Mutating a minibinder against an archaeal NAD(P)H dehydrogenase

The target was an archaeal NAD(P)H dehydrogenase (quinone), an enzyme that reduces quinones. The site was a mostly helical surface, with hydrophobic and charged side chains lying beside a tryptophan-bearing loop.

Target sequence: MAKKLAIIYGTGFGNTGLMAKAIEEGARDSGLDVLIKKVDEATPADVENADAIEIGLATYKGAGMPSVIKYVESLAKVPLKNKVGTAFGSYGWSGEGPIFITKVLSSYGMSVIEPPLRIKRIPEEEGLEECRTLGRLLAEKLKK

Starting minibinder, 64 residues: QEDYYANISPEEQQDFIWLARIFARNQKKKGNKKYKKLRRLRKKAKKDPENFPELREYMRKLAQ

In silico complex, binder last:
């Protein structure tokens, strides 16, 4: 039975979406069943059945950060014990958002991968390959 | 050198204050007293935007 990855992301300029799709590619190529949703379309139920969770955000103006924070806050009552994952995102400044989302997820009991994958502004080809590698890493971590 | 968005908007400041509250509250709920300074700095920044830079710098140190 395939392990499941849920990728939930917010984006203002599409950069975080490019990262999310690349993570999905690497994960699917490595045998994971992937659910990928924009945060505005996601609910806490979307991650309840997942074995791994990736939360994507951007940390600059207009990047959908409030919606992502609200979604992460709603996960406080979801059992995240035994799930793995982290945050990821593009940033225009210091990229503090993904780091603190990862800390929040860890405080809920999730087994987090640190540091979160962060790419300044536009993910170039090498950055997208890092995202695919993260997807493959998640599949490896979910092996028995 | 400063990043492209060196000045954080009031809305972004509130987002960071919100994240700090969630994290610090969860740590306090678990009995972890390591983050008392984070809670104090968050409250100061919520009361007065002039205190946000101190909170932000503390959050950066926690990220390391």
């Amino acid at each position: 039975m395939a392990k499941k990855l849920a990728i939930i992301y917010g984006t203002g300029f599409g950069n975080t979406g490019l990262m999310a799709k690349a993570i999905e590619e690497g994960a699917r190529d490595s045998g994971l069943d992937v659910l990928i949703k924009k945060v505005d379309e996601a609910t806490p139920a979307d991650v309840e059945n997942a074995d791994a969770i990736e939360i994507g955000l951007a940390t600059y103006k207009g990047a959908g950060m409030p919606s992502v924070i609200k979604y992460v806050e709603s996960l406080a009552k979801v059992p995240l014990k035994n799930k793995v994952g982290t945050a990821f995102g593009s940033y225009g400044w210091s990229g503090e958002g993904p780091i603190f989302i990862t800390k929040v997820l860890s405080s809920y009991g999730m087994s987090v991968i640190e540091p979160p994958l962060r790419i300044k502004r536009i993910p170039e080809e090498e950055g997208l390959e890092e995202c695919r590698t993260l997807g493959r890493l998640l599949a490896e971590k979910l092996k028995k | 050198q400063e990043d492209y968005y060196a000045n954080i908007s009031p809305e972004e400041q509130q987002d960071f204050i919100w994240l700090a509250r969630i994290f610090a509250r969860n740590q306090k709920k678990k009995g972890n007293k390591k983050y008392k300074k984070l809670r104090r700095l968050r409250k100061k920044a919520k009361k007065d935007p002039e205190n946000f830079p101190e909170l932000r710098e503390y959050m950066r140190k926690l990220a390391q």

Nothing here was measured in an experiment; all structures and binding effects are computational predictions.

In the starting model, the binder's first helix lay across target residues M65, I69, F100 and V104. Its third helix met the target's E96 and F100, and its N-terminal loop reached target W93. Each mutant was made from, and compared with, the best design so far, called the template.

It seemed from the prediction that the L62->K mutant bound less strongly than the template. L62, in the third helix, had rested against target F100, and with lysine the binder could not be placed reliably. A charged group was probably a poor substitute for a hydrophobic contact with that ring.

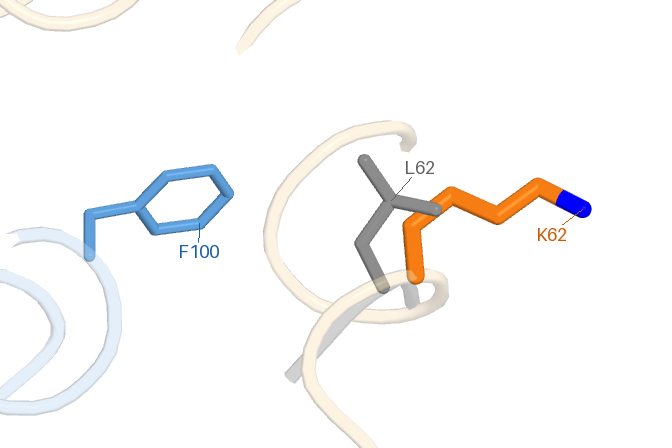
L62->K overlaid on the template's pose near target F100, with the old side chain in gray, the new one in orange and target residues in blue. Here and below, any dashes link polar atoms that lie close in one sampled model; the text follows the consensus of the predictions, so the two can differ.

All told, the W18->I mutant was predicted to bind about as well as the template, which stayed in place. In the first helix, W18 had touched target I69, K70 and E73 and hydrogen-bonded to E73. Isoleucine kept only I69, which binder I22 now also reached. The large ring and its hydrogen bond appeared dispensable.

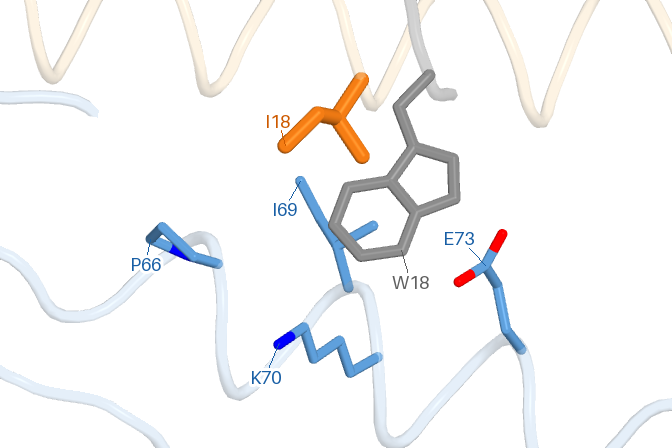
W18->I with target P66, I69, K70 and E73.

Think of Y5->S as a neutral mutation for predicted binding. The loop tyrosine had leaned on target G92, whereas serine only grazed W93. The binder shifted: its E12 let go of target K61, while its E11 reached K61 and its Y4 met target S94. These exchanges may have cancelled out, and the mutation was not kept.

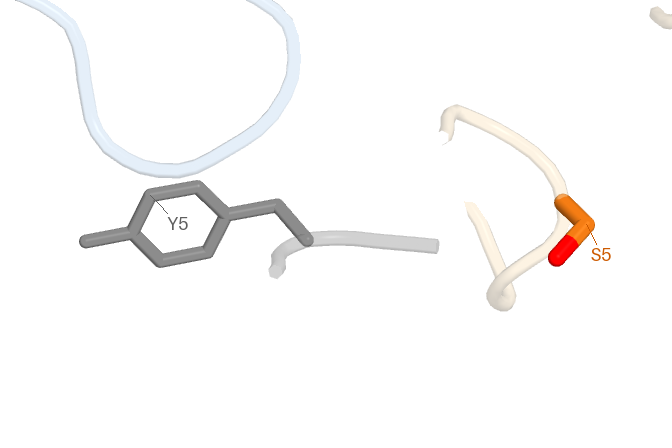
Y5->S, with the old binder overlaid on the new pose and no target residue near enough to draw.

In the I22->N mutant, the modelled interaction was weakened. I22 had sat in the first helix against target E73 and V104, and the mutant had no convincing placement. Asparagine is similar in size but polar, so it likely made a poor partner for the valine.

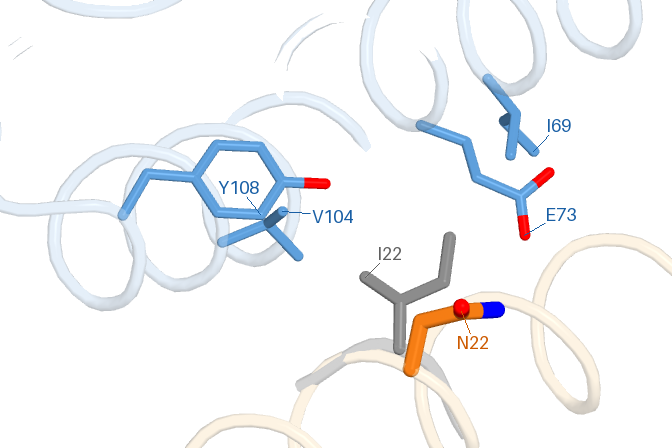
I22->N overlaid on the template's pose, with target I69, E73, V104 and Y108.

The F16->Y/R56->F mutant seemed, by prediction, to bind far more strongly than the template. In the first helix, Y16 kept the old contacts with target M65 and E96, added F100, and hydrogen-bonded to S94. In the third helix, F56 gave up arginine's contact with target W93 and salt bridge to E96, and lay against E96 and F100. The pose shifted, bringing binder Y4 and N7 onto target W93 and taking binder L62 off F100. Gathering aromatic rings around target F100 plausibly helped, though neither mutation was tried alone. This became the template.

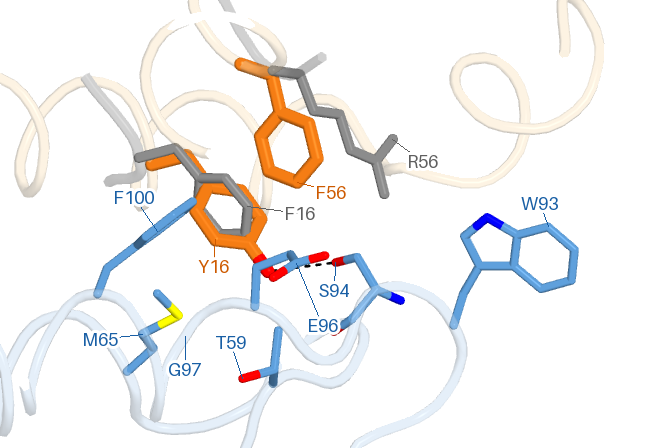
F16->Y/R56->F with target M65, W93, S94, E96 and F100.

Overall, the Y16->T mutant was expected to bind more weakly. Tyrosine had spanned target M65, S94, E96 and F100, while threonine made no lasting contact. It also carries a hydroxyl, but presumably on too short a side chain to fill the space or reach S94.

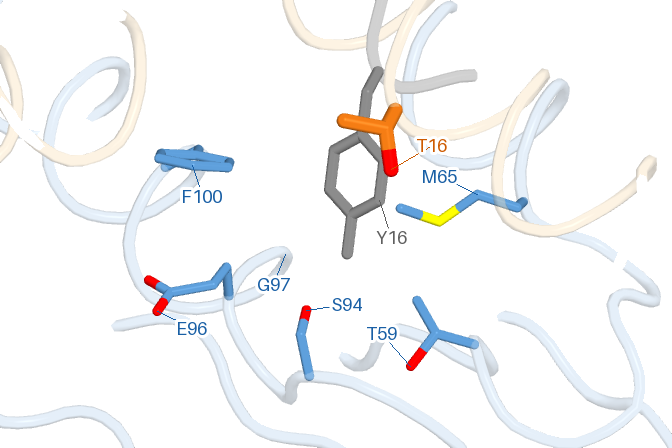
Y16->T with target M65, S94, E96 and F100.

Think of Y4->A/R25->K as a downgrade to predicted binding. In the loop, Y4 had covered target W93 and S94 and made a backbone hydrogen bond to W93; alanine hardly reached either. In the first helix, lysine kept the charge of R25 but not its salt bridge to target E73. Either loss could have been responsible.

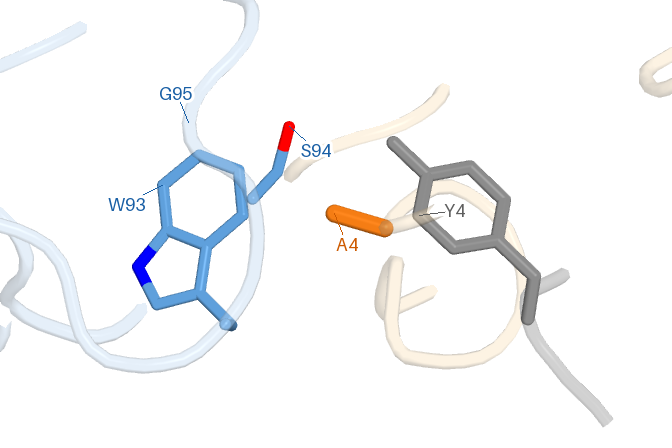
Y4->A with target W93, S94 and G95, the old binder overlaid on the new pose.

In the N7->Y mutant, the computed interaction was weakened. Both asparagine and tyrosine at this loop position touched target W93, and no other contact changed, so the contacts did not explain the result.

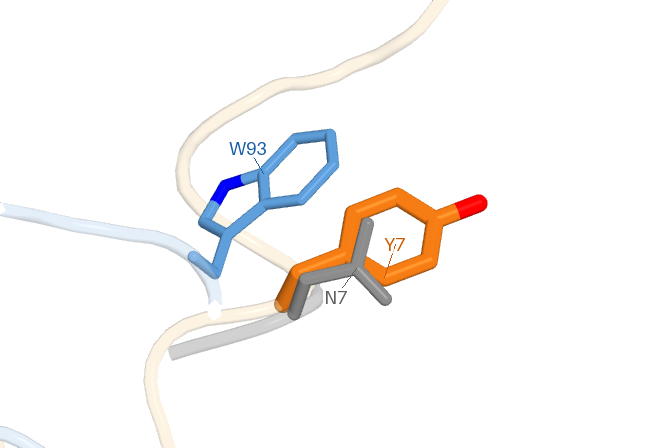
N7->Y beside target W93.

It seemed that the W18->H mutant bound about as strongly as the template in the model, and it was not carried forward. Tryptophan had met target P66, I69 and K70, while histidine met only I69. As with isoleucine, a smaller side chain that still reached I69 was apparently enough.

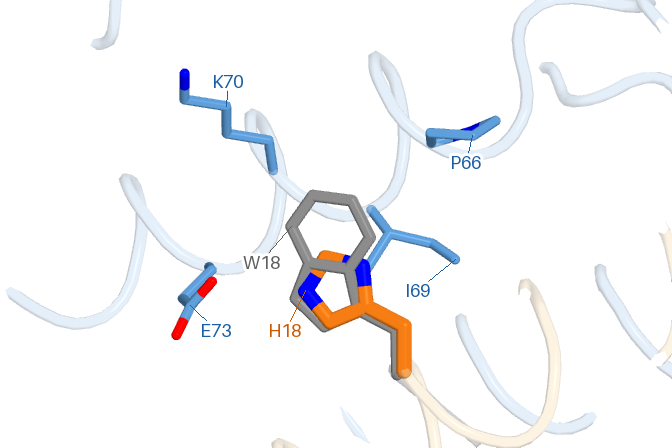
W18->H with target P66, I69, K70 and E73.

All told, the L19->E mutant was predicted to bind far more weakly. L19, midway along the first helix, had nestled against target I69 and F100, and glutamate left the binder without a dependable pose. Burying a carboxylate among hydrophobic side chains strips it of water, a likely reason for the large loss.

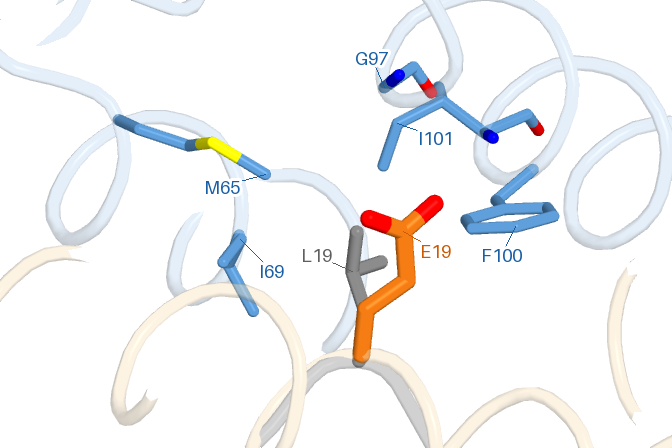
L19->E overlaid on the template's pose, with target M65, I69, F100 and I101.

Y4->T amounted to a downgrade in predicted binding. Threonine held none of tyrosine's contacts with target W93 and S94, and binder Y16 also lost its packing against S94. With R25 untouched, this showed that replacing Y4 alone could hurt, probably because small side chains could not cover the target loop.

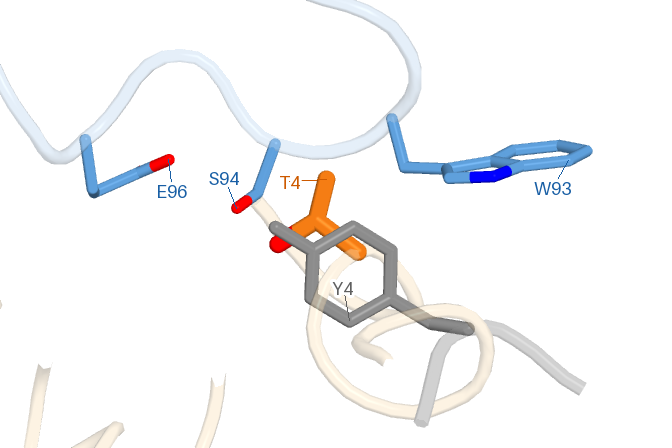
Y4->T with target W93, S94 and E96.

In the Y16->I mutant, the modelled interaction was greatly weakened. Where tyrosine had fitted against target M65, S94, E96 and F100, isoleucine gave no trustworthy complex. Hydrophobicity alone seemed insufficient: like threonine, isoleucine branches near the backbone and lacks the ring's reach and flat face.

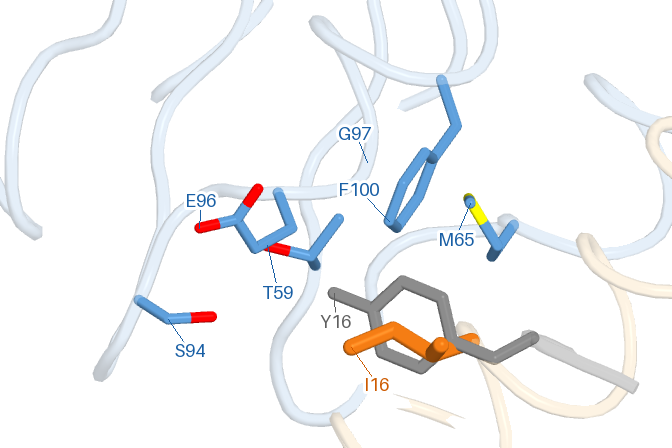
Y16->I with target M65, S94, E96 and F100.

The F56->Y mutant appeared in the prediction to bind less strongly than the template. The ring stayed on target F100, and tyrosine formed hydrogen bonds to S94 and E96. However, packing was lost between binder Y16 and target S94, binder R60 and target F100, and binder E12 and target T59. The new bonds may not have repaid the cost of burying a hydroxyl and disturbing its neighbors.

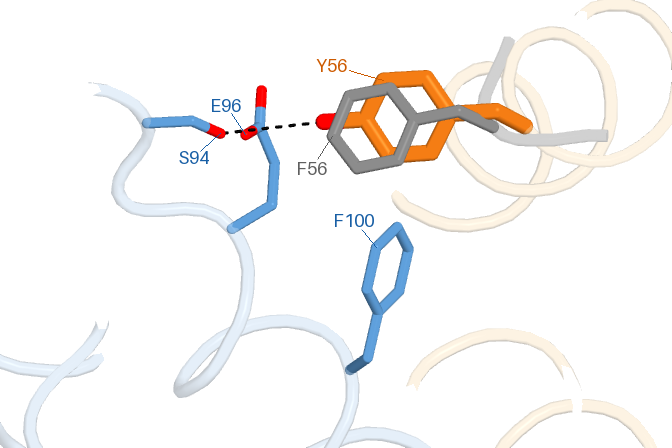
F56->Y with target S94, E96 and F100.

On balance, the A63->F mutant was computed to bind more strongly. At the end of the third helix, alanine already touched target F100 and K103, and phenylalanine probably buried more of the same ring and lysine chain. Binder W18 gained contact with target E73 and binder F23 with target S107, although binder R25 lost its salt bridge. The mutation joined the template.

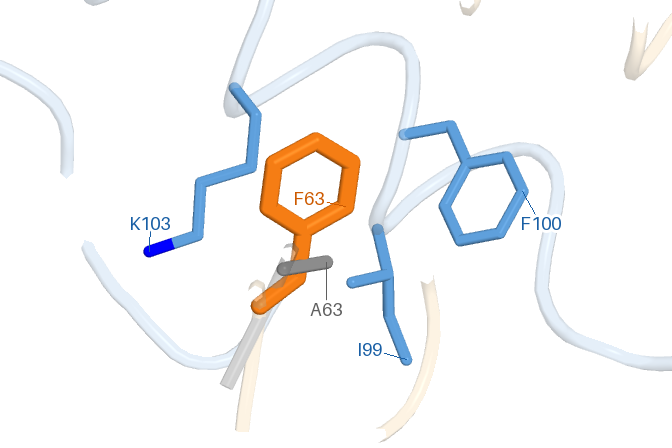
A63->F with target I99, F100 and K103.

Think of L19->I as an upgrade to predicted binding. Both isomers sat against target I69, F100 and I101, so the contacts alone did not account for the gain. Isoleucine's branching may simply have fitted this hydrophobic patch better. This mutant became the template.

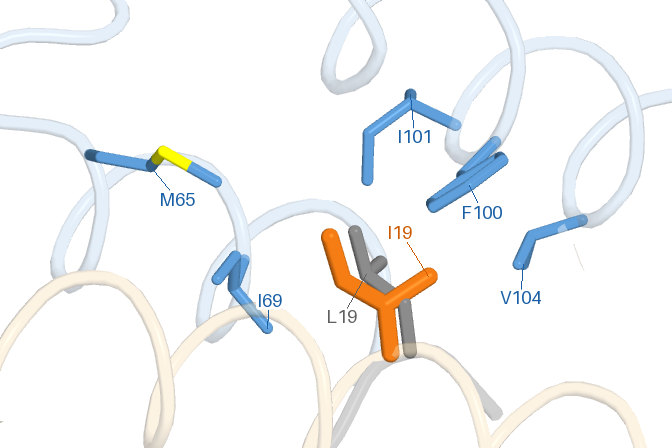
L19->I with target M65, I69, F100, I101 and V104.

In the W18->Y/F23->L mutant, the predicted interaction was weakened. Y18 retained target I69 and K70 and the hydrogen bond to E73, but lost P66. Further along the first helix, L23 kept target K103 and V104 but lost S107, and binder N26 no longer bonded to the S107 backbone. The earlier tolerance at position 18 cast suspicion on F23->L, but the pair was never separated.

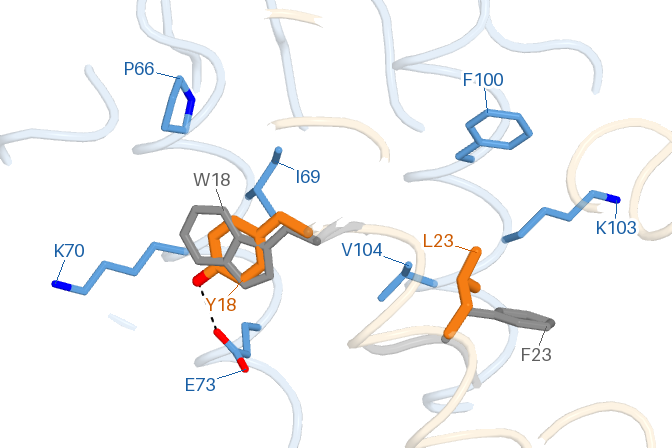
W18->Y/F23->L with target P66, I69, K70, E73, K103 and V104.

It seemed from the model that the Q27->A mutant bound far less strongly than the template. Q27, late in the first helix, had only brushed target S107, and alanine made no stable contact. Binder N26 again lost its hydrogen bond to the S107 backbone. Glutamine may have helped position this end of the helix, though the contacts hardly explained so large a drop.

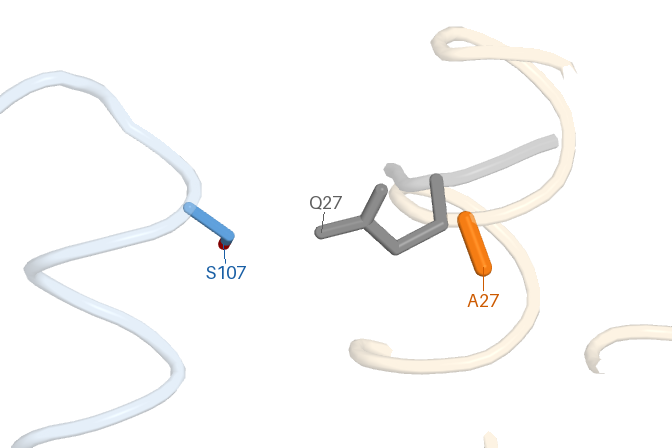
Q27->A near target S107.

The best design of the series carried F16->Y/L19->I/R56->F/A63->F. It was predicted to bind far better than the start, with a confidently modelled interface.

Final sequence: QEDYYANISPEEQQDYIWIARIFARNQKKKGNKKYKKLRRLRKKAKKDPENFPELFEYMRKLFQ

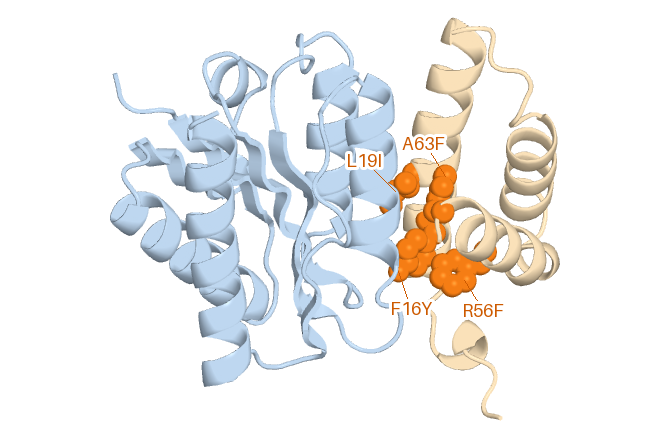
The final complex, with the target in pale blue, the binder in pale orange and side chains that differ from the start as orange spheres.

The predictions favored a binder that surrounded target F100 and covered the neighboring I69, I101 and V104 with hydrophobic side chains. On the binder, that meant isoleucine at 19 and 22, phenylalanine at 56 and 63, and a tyrosine at 16 that could also hydrogen-bond to target S94. At the edges, they favored keeping binder Y4 and N7 against target W93, and binder Q27, probably with F23 and N26, near target S107. Binder position 18 was more forgiving, accepting isoleucine or histidine.

The changes to avoid, by these predictions, were charged or polar groups at the binder's hydrophobic contacts, short or branched replacements for its tyrosines at 4 and 16, and an added hydroxyl at 56, even one that made new hydrogen bonds.